The target is a DUF3861 domain-containing protein from Alphaproteobacteria, possibly a single domain of it. The binding site is mostly helical: a nonpolar patch bordered by lysines and arginines, with a histidine and aspartates in a neighboring loop.

Target sequence: MPYRYRVSLEETDNGDTEKRRLVFDTVNHDDIFSVIDRIAAKSVLPADETAEFAVGLKLFGEIMLRHRGDPLFQELLGQVGAFIRKLKALEDRSPADAEA

The starting design, a 64-residue minibinder: GEVPEKVLEAFLEWYEEDGDPEYEMFVFILYELDPEYAQSLSDEELWELYERIKRIIEEREVYQ

Modelled complex:
């Protein structure tokens, strides 16, 4: 069974009193929270950017795979796959090591 | 469906390096190995193949 999520994007301090919101439901074949933890263990990004990167990666990846028959996305499969392969091949590091 | 030997071997190699790989990485591995075969599978067939391969790996771990 795929994992189901609700994503909320809420505009914050933009110099305007009216703030925009977008909410949508999404499905993913993988556990995005597990992916966040695994990327955090790599310590390749500042801690406050890890969830942003992981969520973006998995949401985009699911759409790319769903539309892999479309020439627009088909060309990307190899490049994105190679990037993720490199990311997974990195050895785990502590956050202190990443800042040095 | 029977799992092609070439596909099973590639997935086992990845599993030994990275542990239990995600579905997304399984699809990337399949496209790298045999893009025409990967393209021929529906979304449902890809998922079923992934689940079958994971079951085979689990069975091998039990029969040690």
């Amino acid at each position: 069974m795929p994992y189901r999520y609700r994503v909320s994007l809420e505009e914050t301090d933009n110099g305007d009193t009216e703030k925009r919101r977008l909410v949508f439901d999404t499905v993913n074949h993988d556990d995005i929270f597990s992916v966040i933890d695994r990327i955090a263990a790599k310590s390749v990004l500042p801690a406050d950017e890890t969830a942003e990167f992981a969520v973006g990666l998995k949401l985009f990846g699911e759409i790319m795979l769903r539309h892999r028959g479309d020439p627009l996305f088909q060309e990307l499969l190899g490049q994105v796959g190679a990037f993720i392969r490199k990311l997974k091949a990195l050895e785990d590091r502590s956050p202190a090591d990443a800042e040095a | 469906g029977e799992v092609p030997e070439k596909v099973l071997e590639a997935f086992l190699e990845w599993y030994e390096e990275d542990g239990d790989p995600e579905y997304e990485m399984f699809v990337f591995i399949l496209y790298e190995l045999d893009p025409e075969y990967a393209q021929s599978l529906s979304d449902e067939e890809l998922w079923e193949l992934y689940e079958r391969i994971k079951r085979i790996i689990e069975e091998r771990e039990v029969y040690q």

All structures and outcomes here are computed predictions, not experimental measurements. Each step makes substitutions in the binder and compares the result with the parent sequence, the best design up to that point.

## Step 1: F28V and D43E

With F28V and D43E, the design scores level with the parent sequence, which is kept. Binder F28, on helix 2, covers the target's M64, L65, V80, G81 and I84, whereas the smaller valine meets L77 and G81. On helix 4, the lengthened acid gives up a salt bridge to target R68 and lies against target H29, near the like-charged E62. The contacts do not explain why these losses cost nothing overall.

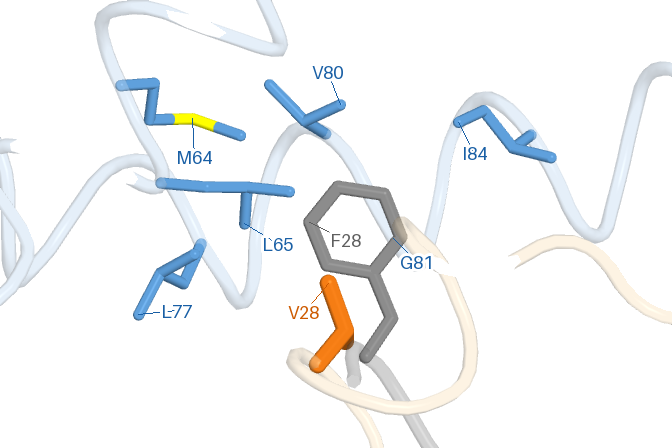
F28V near target M64, L65, L77 and I84, with the old side chain gray, the new one orange and target residues blue. Here and below, any dashes link polar atoms that lie close in one sampled model; a bond that most other predictions lack is treated as absent in the text.

## Step 2: D43N and W47E

The calculation favors D43N with W47E, both on helix 4, and they enter the parent sequence. Neutral N43 trades the salt bridge with target R68 for a hydrogen bond to the backbone of target R66. E47 still touches target H29, as the tryptophan did, and adds a hydrogen bond to it. This edge of the site seems to suit hydrogen-bonding side chains, though either substitution could be responsible.

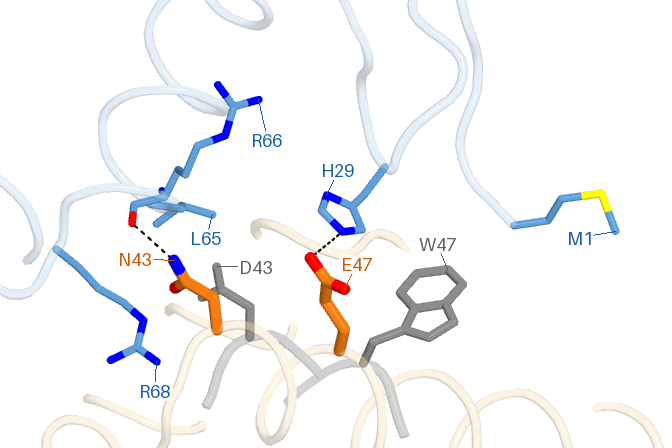
D43N and W47E with target H29, R66 and R68.

## Step 3: E24A and N43F

E24A with N43F scores below the parent sequence. Binder E24, on helix 2, forms a salt bridge with target K58 and also touches G61 and L65. Alanine keeps only the backbone hydrogen bond to target D30. F43 rests against target R66 and R68, but its ring cannot hydrogen-bond as asparagine does. Either loss could account for the drop.

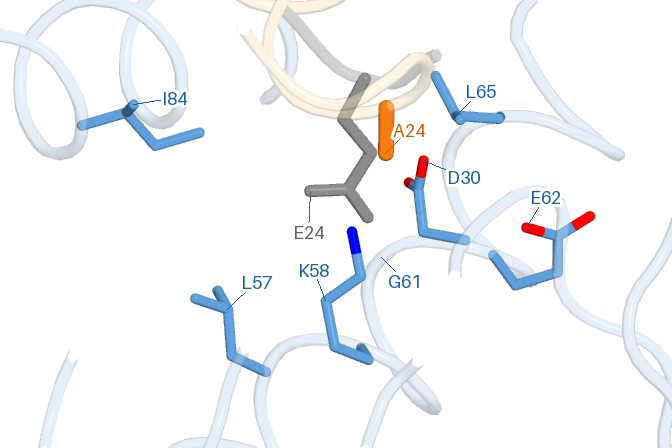
E24A among target D30, K58, G61 and L65.

## Step 4: Y23F and E47M

Y23F with E47M is strongly disfavored. On helix 2, F23 preserves the tyrosine's contacts with target H29 and L65 and its backbone hydrogen bond to D30. M47 remains against target H29 but loses its hydrogen bond. That bond and the tyrosine hydroxyl are both candidates, yet such modest contact changes hardly explain so large a fall.

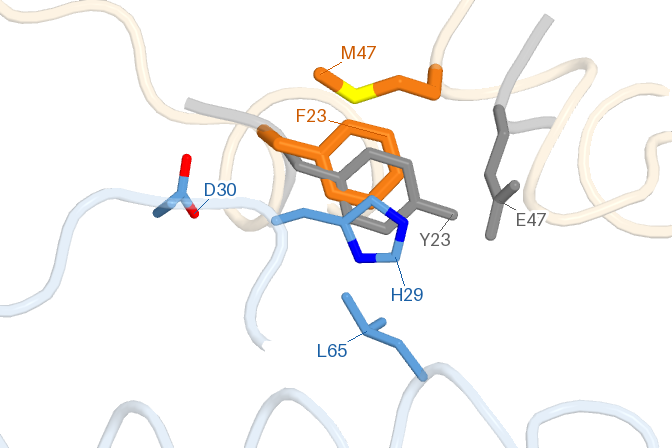
Y23F and E47M beside target H29, D30 and L65.

## Step 5: Y23R and V27L

The calculation disfavors Y23R with V27L. R23 holds on to target H29 and D30 but leaves L65, while L27, a turn along helix 2, touches L65 just as valine did. Binder E22 and E24 also end up near target acids. A flexible, charged side chain may be a poor replacement for a ring beside this leucine.

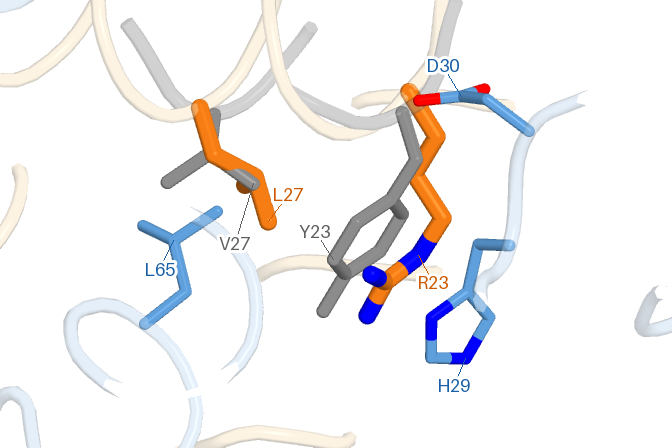
Y23R and V27L near target H29, D30 and L65.

## Step 6: E22D and K54S

E22D with K54S leaves the score essentially unchanged, and the parent sequence stands. In the loop before helix 2, the shorter D22 retains a salt bridge to target K88, loses one to R38, and sits near the negative charge of target D30. Binder D20 gains bonds to K88, perhaps compensating. Position 54, on helix 4, has no lasting contact with the target before or after.

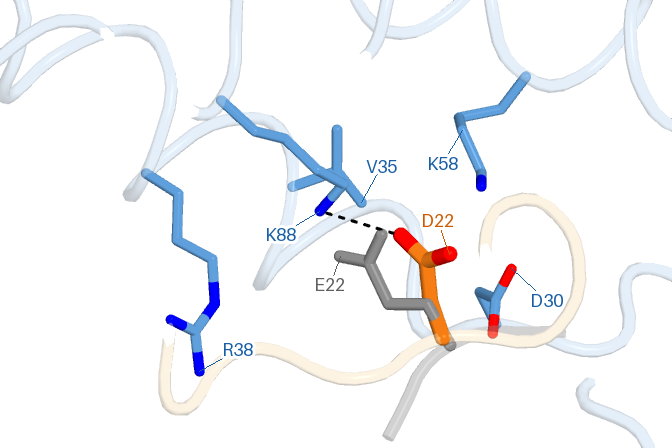
E22D with target D30, R38 and K88.

## Step 7: L41F and N43A

The design carrying L41F and N43A scores below the parent sequence. Loop position 41 binds target R68 through its backbone, and that hydrogen bond survives the new side chain. A43 loses the hydrogen bond to target R66 and only grazes R68. As in step 3, removing the amide accompanies a decline, suggesting that a polar group is useful here.

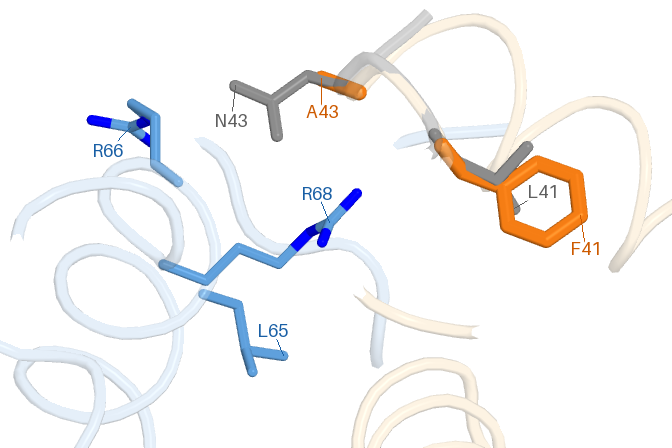
N43A and L41F near target R66 and R68.

## Step 8: E24T and Y31S

E24T together with Y31S is disfavored. T24 hydrogen-bonds to target K58 and touches L65 and I84, but the salt bridge and the backbone bond to D30 are gone. Further along helix 2, Y31 lies against target R68 and L77 and hydrogen-bonds to the arginine. Serine scarcely reaches L77, so its hydroxyl is probably too close to the backbone to do the same job.

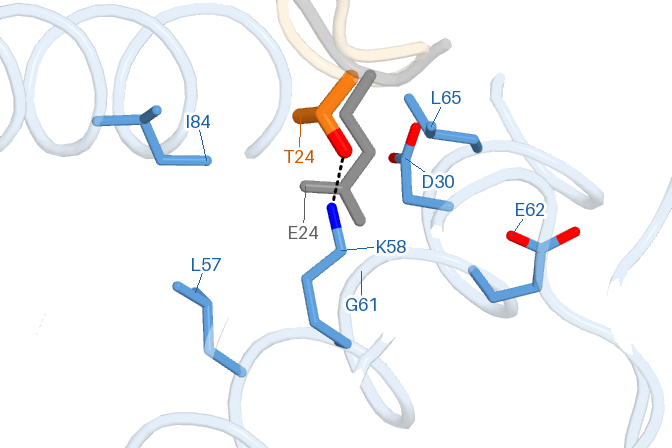
E24T among target D30, K58, L65 and I84.

## Step 9: W14Q and Y31W

W14Q and Y31W bring the score below that of the parent sequence. On helix 1, glutamine still touches target K88, though it offers less nonpolar surface than tryptophan. W31 keeps contact with target R68 and L77 without the hydrogen bond. Read alongside step 8, this suggests that position 31 benefits from both a ring and a well-placed hydroxyl, although neither step isolates it.

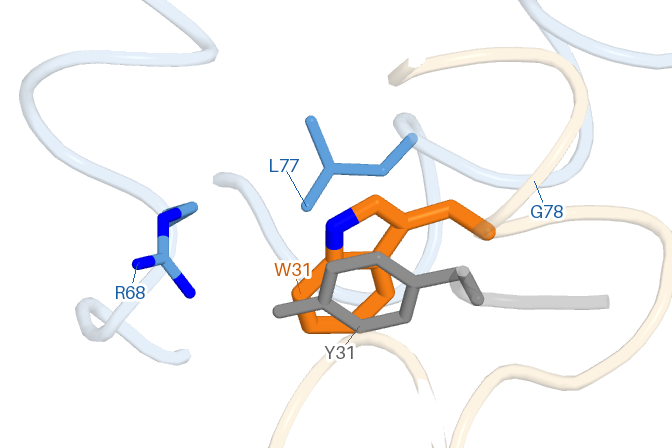
Y31W beside target R68 and L77.

## Step 10: Y23Q and E32I

Y23Q with E32I scores far below the parent sequence. The calculation cannot place this binder reliably, so its new contacts are unknown. The substitutions remove the ring that meets target H29 and L65, and the helix 2 acid that pairs with target R85. Isoleucine has no charge to offer that arginine, but the blame cannot be divided.

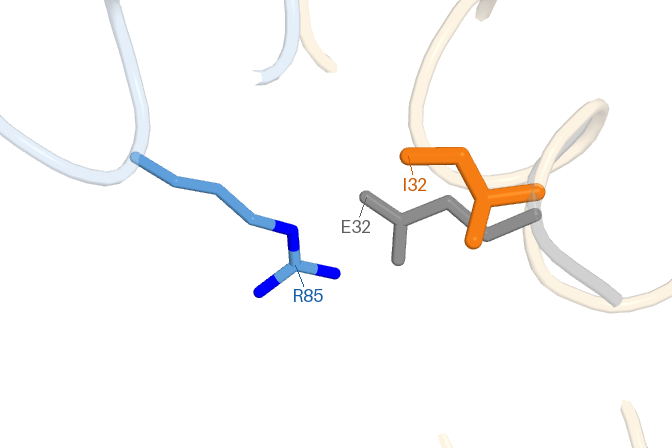
E32I near target R85, with the variant laid onto the earlier design's pose.

## Step 11: E24Y and F28L

The calculation disfavors the pair E24Y and F28L. Y24 leaves target D30 and K58, spreads over M64, L65, V80 and I84, and hydrogen-bonds to the backbone of L77. It thus takes over much of the patch that binder F28 covered, while L28 touches only target G81. Refilling the patch from another position apparently does not repay what is lost.

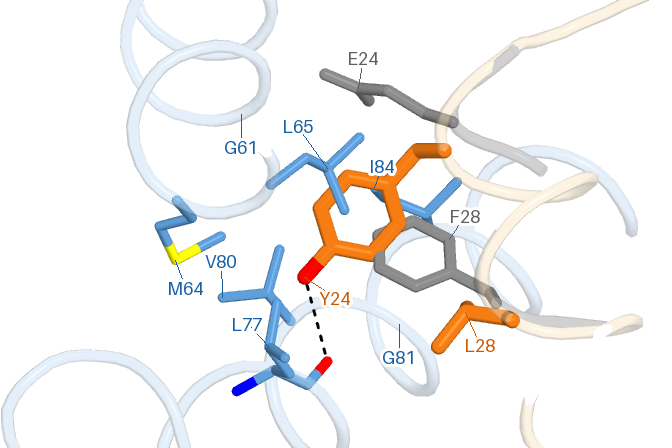
E24Y and F28L over target M64, L65, V80 and I84.

## Step 12: Y23L and Y31W

Combining Y23L with Y31W puts the design far below the parent sequence. No trustworthy binding arrangement emerges. The tyrosines replaced here had met target H29 and L65 on one side and R68 and L77 on the other. Y31W is compatible with a defined pose in step 9, which casts suspicion on Y23L or on the combination.

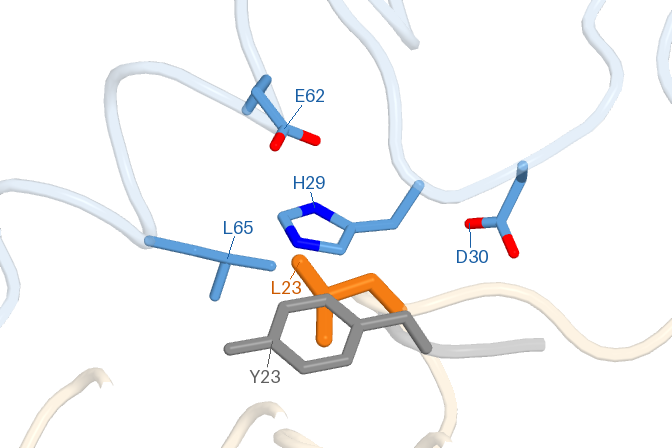
Y23L near target H29, D30 and L65.

## Step 13: E24L and Q39K

E24L with Q39K scores above the parent sequence, and both are carried forward. L24 gives up the salt bridge to target K58 yet still lies against K58, G61 and L65, adds contact with D30 and E62, and keeps its backbone hydrogen bond. Leucine plausibly fills this space, as alanine and threonine cannot, without straying as tyrosine does or bringing charge near the target's acids. On helix 3, K39 settles against target Q74, which glutamine only brushed, and may also contribute.

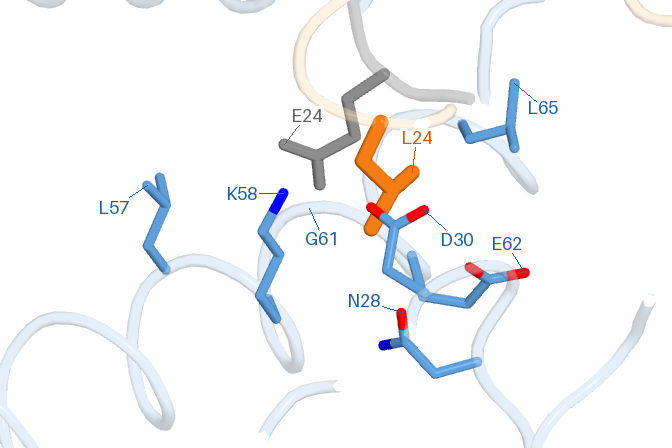
L24 replacing E24 among target D30, K58, G61, E62 and L65.

## Step 14: M25D and L30V

M25D and L30V, both on helix 2, are favored by the calculation and join the parent sequence. D25 keeps the methionine's contact with target I84 and forms a salt bridge with K58, despite the nearby charge of target D30. This may restore the pairing surrendered at position 24. Binder position 30 makes no persistent target contact with either side chain, though an indirect effect is possible, and its neighbor I29 now reaches target G81 and R85.

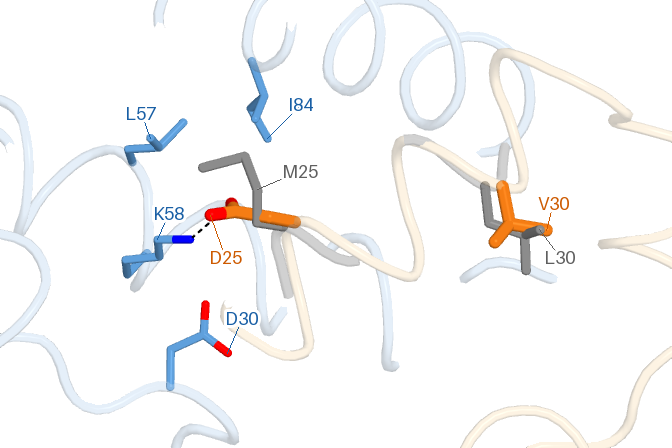
M25D and L30V, with target D30, K58 and I84.

## Step 15: F28L and A38S

The calculation strongly disfavors F28L with A38S. In the parent sequence, F28 spans target G61, M64, L77, V80 and I84. Leucine keeps L77 but otherwise shifts to L65 and G81. On helix 3, S38 retains the alanine's backbone hydrogen bond to target R68. Poorer coverage of the patch may matter, although valine's tolerance in step 1 shows that size alone is not the explanation.

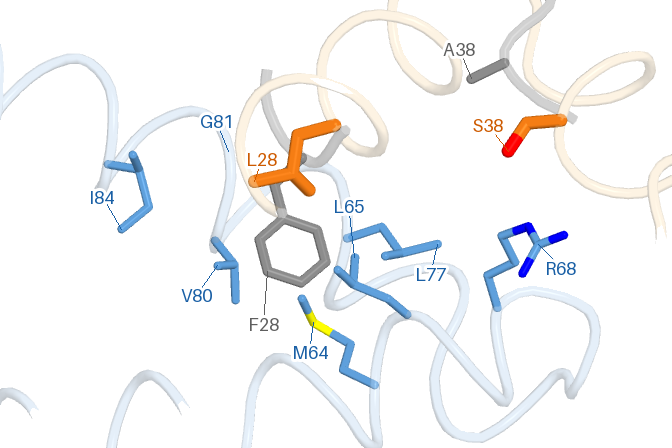
F28L and A38S with target M64, R68, L77, V80 and I84.

## Step 16: D25Y and A38P

With D25Y and A38P, the design falls far below the parent sequence. Y25 lies along target I84, R85 and K88 but cannot form the salt bridge to K58, and binder L24 loses some contact with target D30. P38 keeps the backbone bond to target R68, though proline may strain helix 3. The lost charge pair is a plausible cause, but an unproven one.

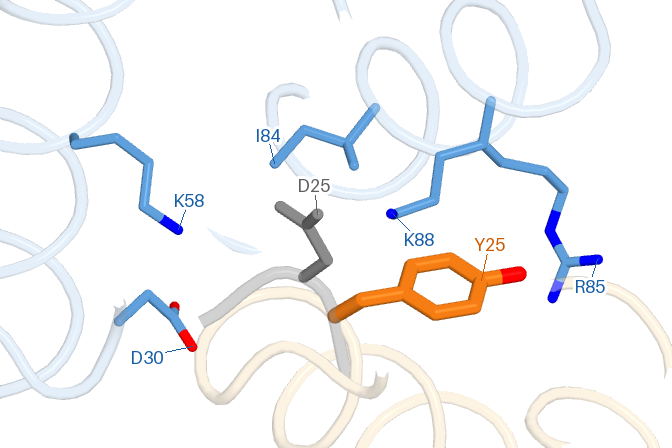
D25Y among target K58, I84, R85 and K88.

## Step 17: D18F and F28L

D18F paired with F28L scores below the parent sequence. On helix 1, F18 touches target K88 and A89 but forfeits the aspartate's salt bridge to K88, and binder E17 loses its own as well. L28 again lets go of target G61, M64 and I84. The recurrence of F28L in disfavored designs suggests that leucine fits this patch less well.

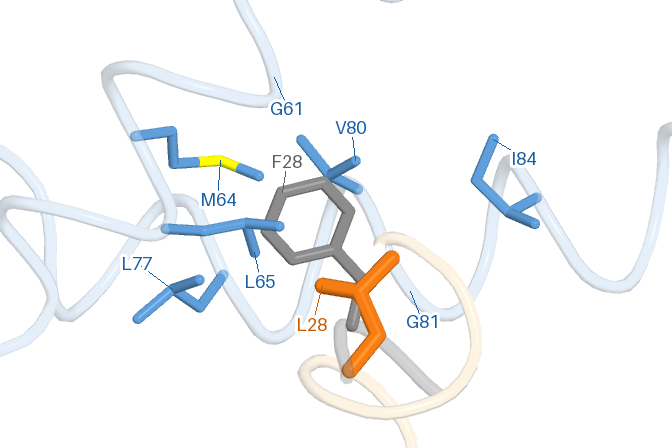
F28L over target G61, M64, L77, V80 and I84.

## Step 18: W14H and D18F

W14H with D18F is heavily disfavored by the calculation. Binder W14 rests on target I84 and K88, while the smaller histidine makes no sustained contact. F18 again replaces a salt bridge with nonpolar contact, and E17 again parts from target K88. Helix 1 thus loses both aromatic and charged interactions with that lysine, which may explain the size of the drop.

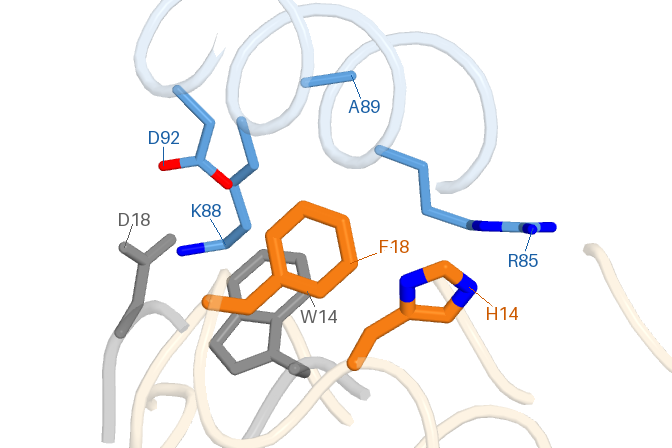
D18F and W14H near target R85, K88 and A89, with the old binder laid onto the new pose.

## What the target wants

The best design is the one from step 14. It carries E24L, M25D, L30V, Q39K, D43N and W47E, scores far above the starting design, and has a confidently predicted interface.

Final sequence: GEVPEKVLEAFLEWYEEDGDPEYLDFVFIVYELDPEYAKSLSNEELEELYERIKRIIEEREVYQ

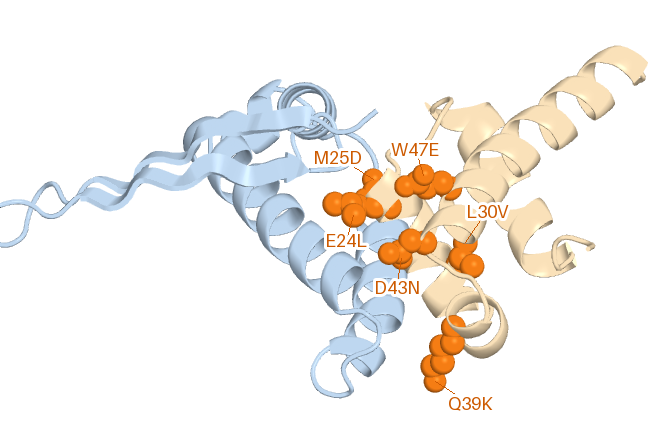
The final complex, with the target pale blue, the binder pale orange and side chains that differ from the start as orange spheres.

Because substitutions come in pairs, preferences at single positions are inferences. The predictions favor an interface built on binder helix 2, with leucine at 24 against target G61 and L65, and phenylalanine at 28 over target M64, L77, V80 and I84. Tyrosines flank this core: Y23 meets target H29 and L65, and Y31 meets R68 and L77. Every design that replaces either tyrosine scores lower.

Around the core, the predictions favor acids facing the target's basic residues: binder D25 with K58, E32 with R85, and E17 and D18 with K88, where binder W14 adds a broad nonpolar face. On helix 4 they favor polar side chains. Binder N43 hydrogen-bonds to target R68 in the final model, while E47 arrives with a bond to target H29 that is not evident at the end.

The changes to avoid, by these calculations, are alanine, threonine or tyrosine at 24, leucine at 28, smaller residues at 14, and nonpolar or aromatic replacements for D18, D25, E32, N43 and E47.